User: A tryptophan sits on a β-strand in this site on a ubiquitin-like domain-containing protein from Papaver. How does a 67-residue minibinder meet it?
Target: MSGNPGEATEHAGFISLKIKSNDGIEVFFWTKRNIKLLKLMIAYCDRKELDINTIVFLMDGTAIKAEQTPDELQLEDGDEIDAFEQQI
Starting binder: SPKEVYVIMRAGEEEDGEPNWNKVTVEMLRHFLRVHNSPEVREALRREIEAGVKDPEKKRALLEVLN

Predicted complex (target, then binder):
């Protein structure tokens, strides 16, 4: 019986996500799978000095909602999120 | 010109959202690098580890992964 003795590694619930936009800057988030994506959106906008109300976050062309989590969207390590400025 | 890369460790800790780099292990860091293996990412990680890890032996071990 081959078991996994890694039960002591409770930090295994982390995921890395890439957020990209057309400005050539990439932002990587290393975060727990159960956080609200709102926290990622806020941190992204703070780091890039953007107004969160002007940015849409997409996964495979579908808008991501602030109350969703990586687990609910079944995200995996290395998944990419697109950040777009809403048109004005 | 070279891409600028930022690594933000939002630990997913409930309220504060502040990362705790002291809880990052060598194995976790190696796993992250298998997914994101670029010089730009390594540089961003080095900067965060130097700023966030207080234990000198752990800091050295993590930084060695990045070399």
């Amino acid at each position: 019986m081959s078991g996994n003795p890694g039960e002591a590694t409770e930090h295994a619930g982390f995921i890395s996500l890439k957020i990209k936009s057309n400005d050539g800057i990439e932002v990587f988030f290393w975060t727990k799978r159960n956080i609200k994506l709102l926290k990622l959106m806020i941190a992204y906008c703070d780091r890039k000095e953007l107004d969160i109300n002007t940015i849409v976050f997409l996964m495979d062309g579908t808008a991501i909602k602030a109350e969703q989590t990586p687990d609910e969207l079944q995200l995996e390590d290395g998944d990419e999120i697109d950040a777009f400025e809403q048109q004005i | 010109s070279p891409k600028e890369v930022y690594v933000i460790m939002r630990a997913g800790e409930e309220e504060d959202g502040e990362p705790n780099w002291n809880k990052v292990t060598v194995e976790m860091l190696r796993h992250f690098l298998r997914v994101h293996n670029s010089p730009e990412v390594r540089e961003a990680l080095r900067r965060e580890i130097e700023a966030g890890v207080k234990d000198p032996e752990k800091k050295r071990a993590l930084l060695e992964v990045l070399n």

Reply: The binder's first strand pairs with that strand, with backbone hydrogen bonds from E4, Y6, I8 and R10 to the target's E26, F28 and W30. The binder's M9, M28 and F32, among others, gather around the W30 ring. Every structure and change in binding here is computed, not measured.

User: The first step substitutes V7Y+A11S in the binder. What happens?

Reply: Computed binding goes down. Originally V7 grazes the target's F28 and A11 rests against its F14. The variant has no reliable pose, so contacts cannot explain the loss, and the starting design remains the current lead.

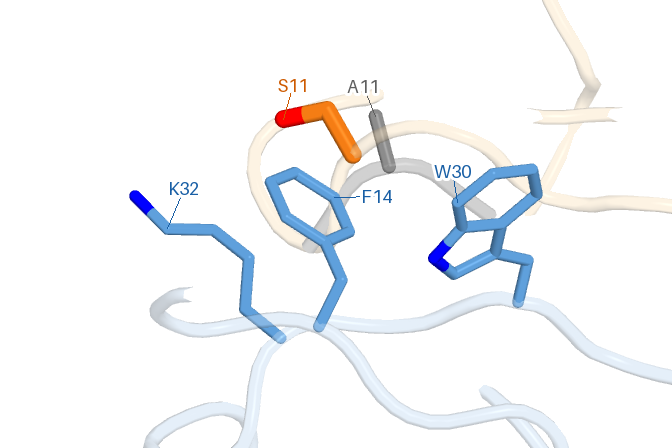
A11S near the target's F14, W30 and K32, with the old side chain gray, the new one orange and target residues blue. Throughout, dashed lines are the polar contacts of just the one model drawn; a bond that most other predictions lack is treated as absent in the text.

User: What about K23R+L29I?

Reply: Computed binding holds about level, so neither is kept. The binder's L29 lies against the target's W30, whereas I29 does not, and W21 loses that ring too. R23 brings a positive charge near the target's K32. These outlying W30 contacts may be dispensable.

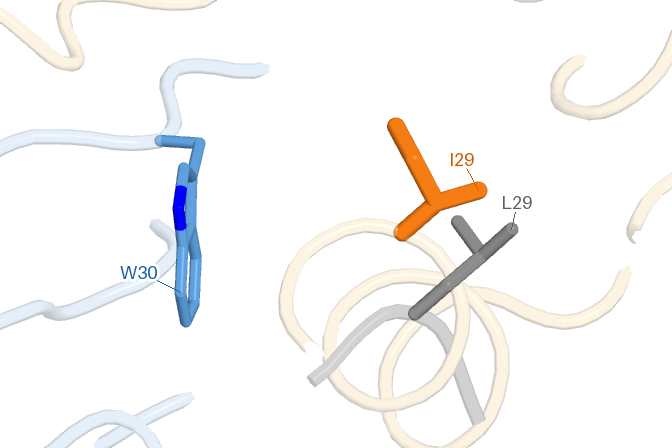
L29I beside the target's W30.

User: And E13P+H36F?

Reply: Computed binding goes up sharply, making this the current lead. H36, in the loop after the binder's first helix, hydrogen-bonds to the target's S16 and touches F28. F36 gives up that bond but nestles among the target's S16, L17, K18, F28 and G78, which suggests a patch suited to a nonpolar ring. Position 13 merely shifts from brushing the target's K39 to brushing K32, though proline may stiffen its loop. The binder's E4 also gains a backbone bond to the target's G24. Neither substitution is tested alone, so they share the credit.

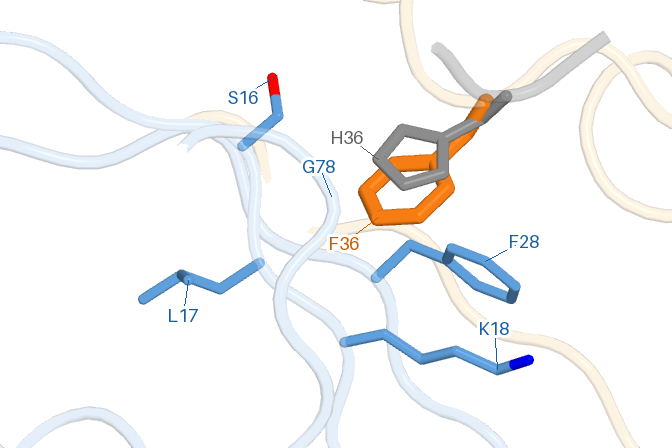
H36F among the target's S16, L17, K18, F28 and G78.

User: How does P13Y+D16W compare with that?

Reply: It sends computed binding far down. Y13 only skims the target's K32, as proline does, and W16 only skims its K39, so these large loop rings find little to cover. The bond to the target's G24 disappears, and the current lead stays.

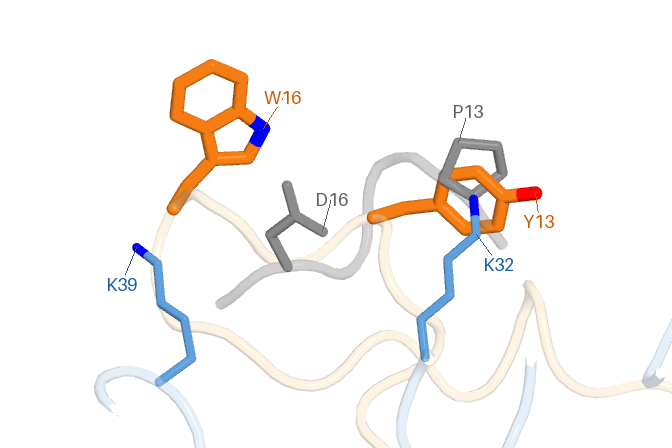
P13Y+D16W near the target's K32 and K39.

User: What does Y6W+R10K do on the pairing strand?

Reply: Down goes computed binding, and the pair is dropped. Both positions keep their strand-pairing bonds, but W6 leaves the target's V27 for I25 and K48 while staying on R47. K10 trades contact with the target's T31 for a backbone hydrogen bond to it. The binder's F32 also loses the target's F28, which may matter.

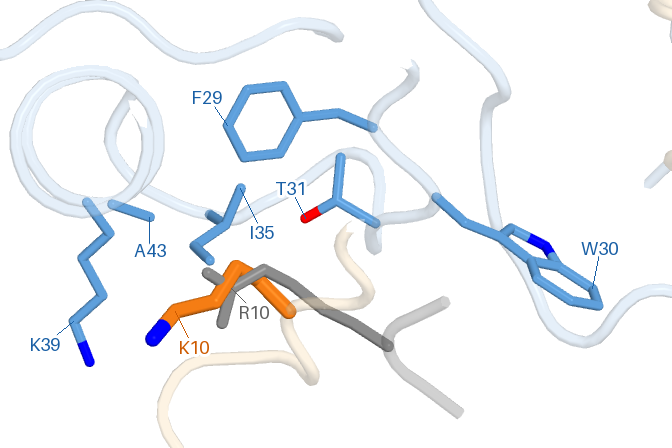
R10K with the target's F29, W30, T31, I35, K39 and A43.

User: And F32Y+V35I in the first helix?

Reply: Computed binding goes down steeply, so neither stays. F32 spans the target's S16, F28 and W30, while Y32 misses F28. I35 meets the target's S16 and D77 just as valine does. A hydroxyl may fit poorly between the target's rings, though the extra bulk at 35 could also contribute.

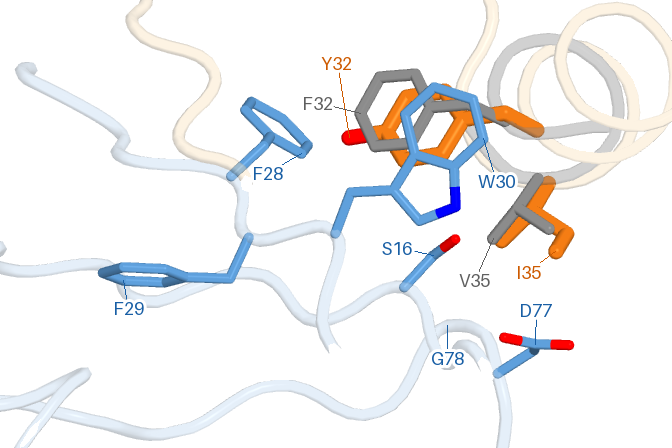
F32Y+V35I with the target's S16, F28, F29, W30, D77 and G78.

User: What comes of P13H+P19D?

Reply: The current lead stands, as computed binding goes down. Both loop positions remain marginal, with H13 brushing the target's K32 and K39, and D19 its R47. Removing prolines may loosen the loop, but their own contacts explain little.

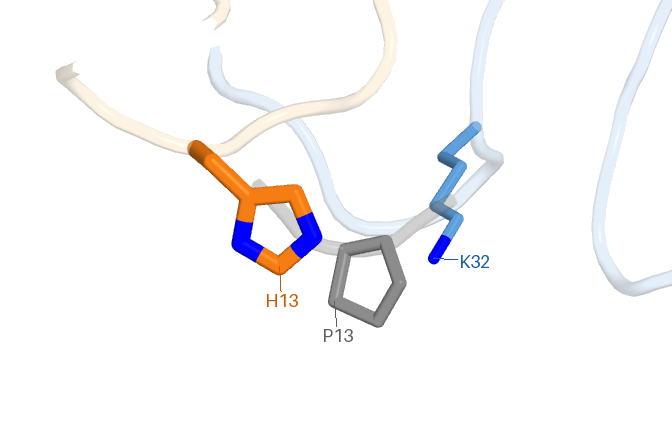
P13H near the target's K32, with the old binder laid onto the new pose.

User: How about Y6V+R10Y?

Reply: Computed binding goes a long way down, ruling the pair out. The shorter V6 keeps the target's R47 but loses V27. Y10 extends beyond the target's T31 to F29, K39 and A43, yet that wider contact does not rescue the design.

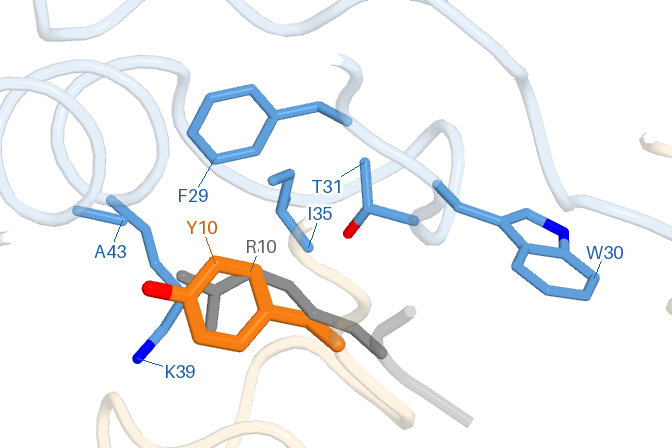
R10Y with the target's F29, W30, T31, I35, K39 and A43.

User: And P2H+R10Q?

Reply: Here too computed binding goes down heavily, and the current lead is unchanged. Position 2 stays clear of the target. Q10 adds contact with the target's F29, K39 and L40 and hydrogen-bonds to the K39 backbone. Elsewhere the binder's H31 loses the target's W30 and E4 loses G24, possibly offsetting those gains.

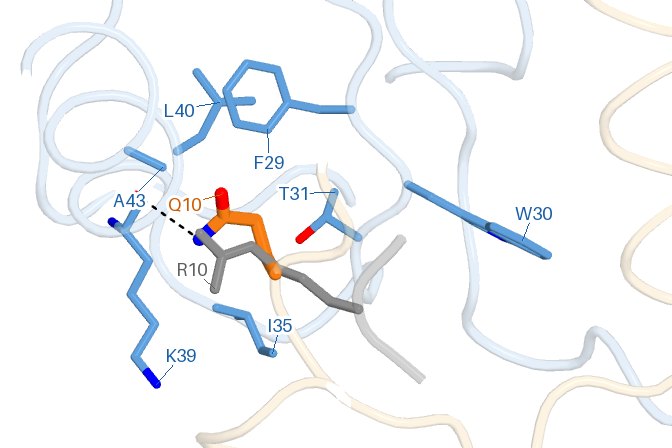
R10Q with the target's F29, W30, T31, I35, K39, L40 and A43.

User: What about Y6F+M28E?

Reply: Computed binding goes down, and both are discarded. F6 keeps tyrosine's contacts with the target's V27 and R47, and E28 keeps methionine's with its H11 and W30. With the partners unchanged, the cost may lie in the missing hydroxyl or in placing a charge against W30.

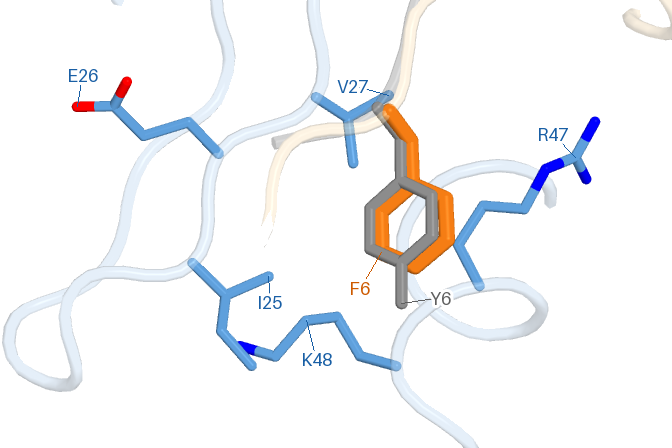
Y6F with the target's I25, E26, V27, R47 and K48.

User: What follows from V7F+V41D?

Reply: Computed binding goes down greatly, and the binder adopts a different pose. V41, in its second helix, lies against the target's F28, but D41 sits by F14 and forms a salt bridge with K32. F7 now pairs with the target's W30, suggesting a slipped strand. A carboxylate plausibly suits F28 poorly, and the current lead remains.

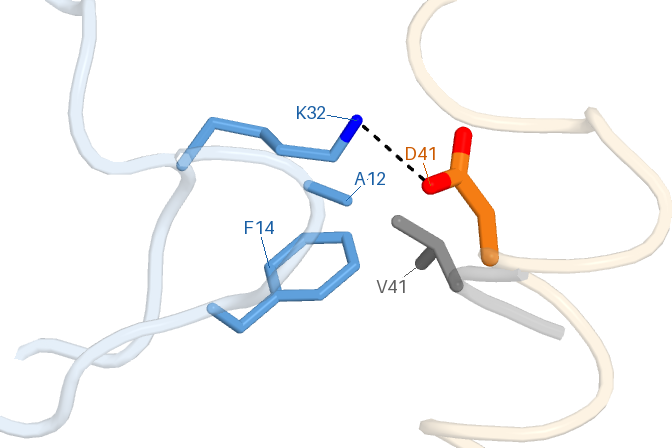
V41D near the target's A12, F14 and K32, with the old binder laid onto the new pose.

User: And K3L+A11E?

Reply: The pair takes computed binding far down and is set aside. L3 touches the target's G24 as well as E26, but lacks lysine's positive charge beside that glutamate. E11, like alanine, hardly reaches the target's F14. Lost charge pairing is one possible cause, and the backbone bond to G24 also goes.

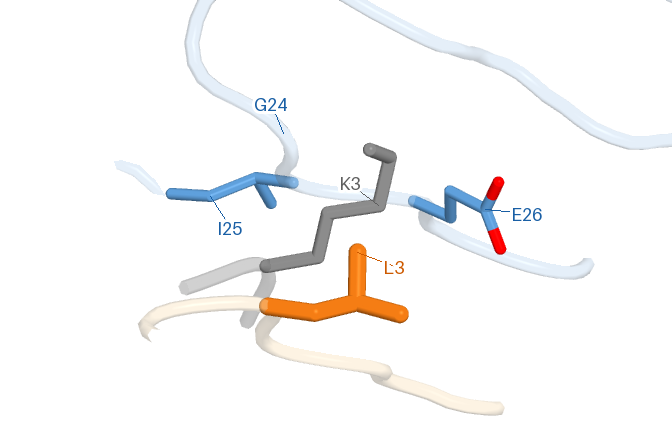
K3L beside the target's G24, I25 and E26.

User: How does W21F+E27D fare?

Reply: Computed binding goes up, and this becomes the current lead. Position 21 has no lasting target contact with either ring. In the first helix, E27 simply touches the target's H11, whereas the shorter D27 hydrogen-bonds to both its side chain and its backbone. Those bonds may outweigh the repulsion from the target's nearby E10, which either acid faces. The binder's M28 also regains the target's F14, and W21F may contribute indirectly.

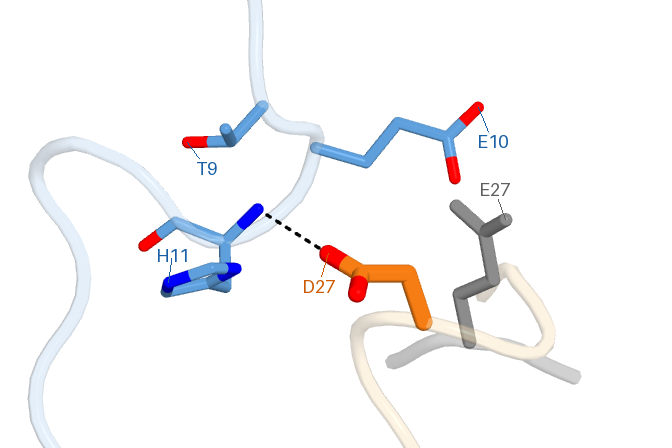
E27D beside the target's T9, E10 and H11.

User: What does Y6L+V7I do to that design?

Reply: Computed binding goes down markedly, so neither carries forward. L6 retains tyrosine's contacts with the target's I25, V27 and R47, while position 7 goes from grazing the target's F28 to a backbone hydrogen bond with R47. The contacts do not explain so large a loss.

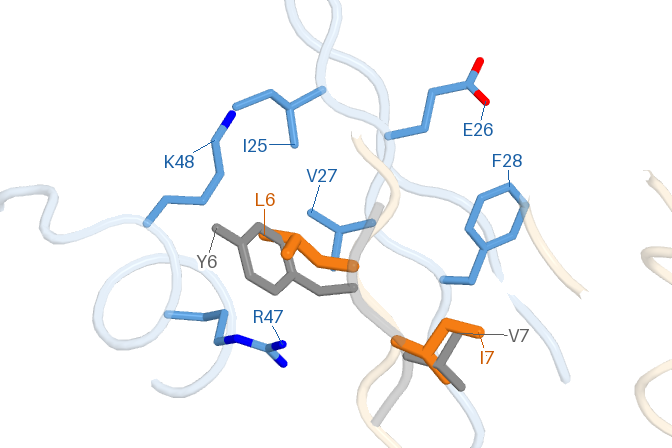
Y6L+V7I with the target's I25, E26, V27, F28, R47 and K48.

User: And R10Q+A51K?

Reply: With these, computed binding goes down, and the current lead holds. Q10 keeps the backbone bond to the target's W30 and adds a hydrogen bond to T31, while position 51 stays off the interface. Again, added contact at 10 comes without a predicted benefit, for no evident reason.

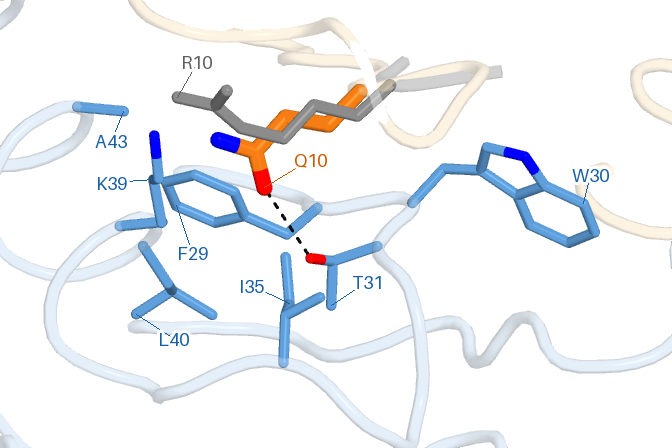
R10Q with the target's F29, W30, T31, I35, K39, L40 and A43.

User: What happens with E4K+D27E?

Reply: Computed binding goes down, so E4 and D27 stay. K4 preserves the backbone bond to the target's E26. E27 loses the hydrogen bonds to the target's H11 while remaining near the like-charged E10. That supports a preference for aspartate's shorter reach, although E4K prevents a clean comparison.

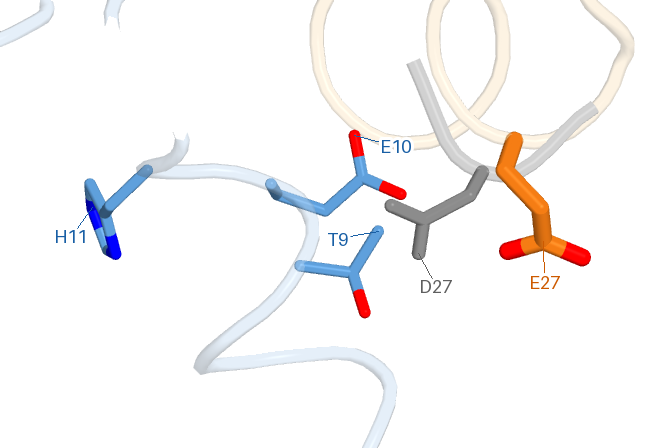
D27E beside the target's T9, E10 and H11.

User: How about E15F+M28L?

Reply: Computed binding goes down substantially, and neither is adopted. M28 reaches the target's E10, F14 and W30, whereas L28 keeps W30 but trades the others for H11. Methionine's flexible, unbranched chain may fit better here. In the loop, F15 only brushes the target's I35.

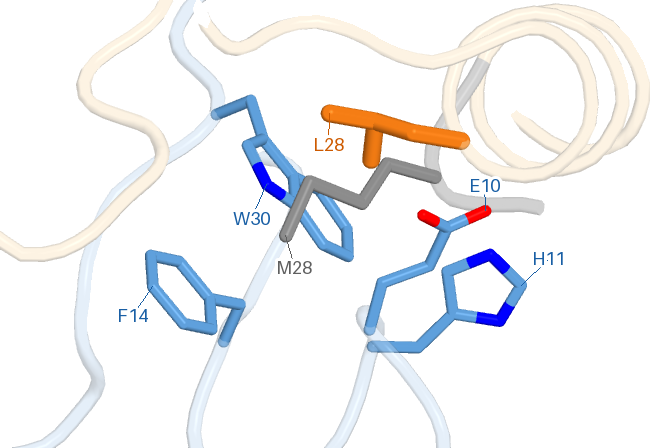
M28L with the target's E10, H11, F14 and W30.

User: And E4M+E15Y?

Reply: The current lead survives, with computed binding going far down. M4 adds the target's I25 to its backbone bond with E26, while Y15 loses glutamate's faint contact with the target's N34 and I35. These small changes leave the drop unexplained.

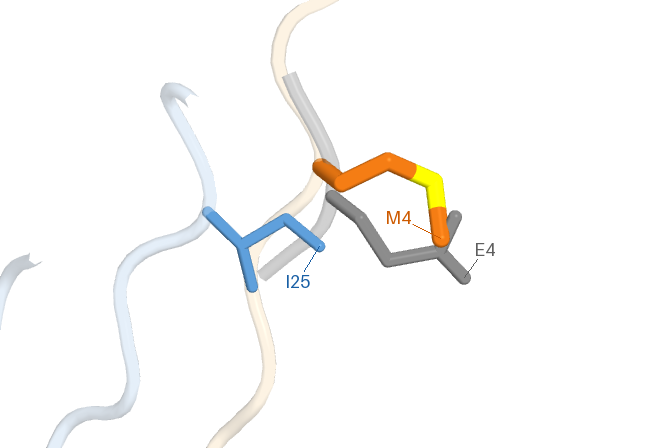
E4M beside the target's I25.

User: What about P13F+F32W?

Reply: Computed binding goes down sharply, and the pair is not kept. F13 reaches the target's F14, but W32 retains only W30, losing S16 and F28. As with tyrosine, a group larger than phenylalanine's seems unable to span this spot, though losing the proline may also count.

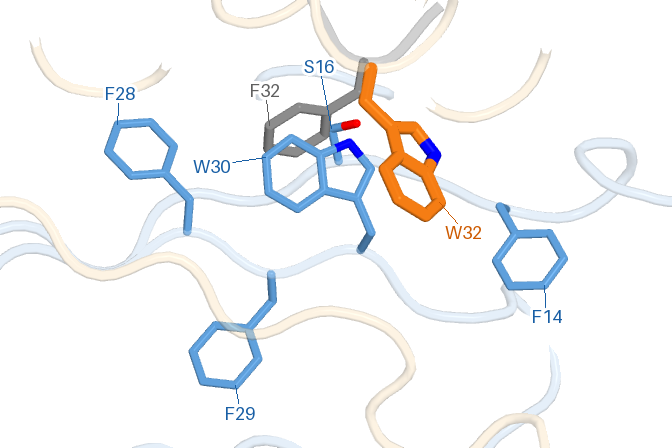
F32W with the target's F14, S16, F28, F29 and W30.

User: Which design comes out best, and what does this target want?

Reply: The best carries E13P+W21F+E27D+H36F, and its computed binding is far above the start's, with a confidently predicted interface.
Final binder: SPKEVYVIMRAGPEEDGEPNFNKVTVDMLRHFLRVFNSPEVREALRREIEAGVKDPEKKRALLEVLN

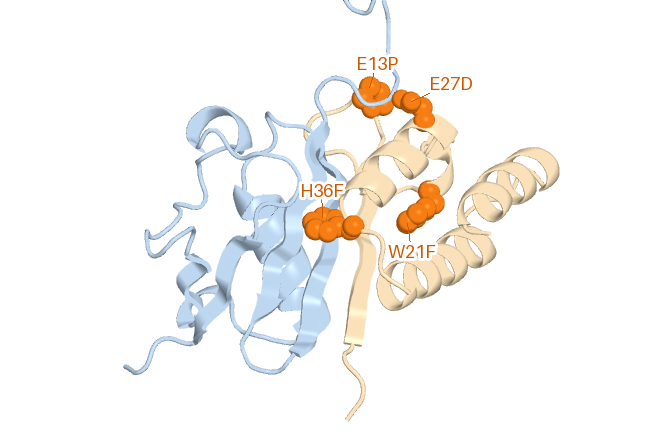
The final complex, with the target pale blue, the binder pale orange and side chains that differ from the start as orange spheres.

The predictions favor a binder strand paired with the target's E26, F28 and W30 through positions 4, 6, 8 and 10. Along it, they favor K3 beside the target's E26, Y6 over its I25, V27 and R47, and arginine at 10. Nonpolar side chains cover the target's rings: V5 and V41 on F28, I8 on F29, M9 and M28 on W30, and F32 across both F28 and W30. The favored design also places F36 in the target's patch from S16 to K18 and G78, a short D27 bonding to the target's H11, and proline in the loop at 13.

Because substitutions come in pairs, each preference is an inference. The predictions argue against enlarging F32 or V7, replacing Y6, putting acids against the target's aromatic rings, and adding large rings to the binder's loop at 13 to 16, where they find little to hold.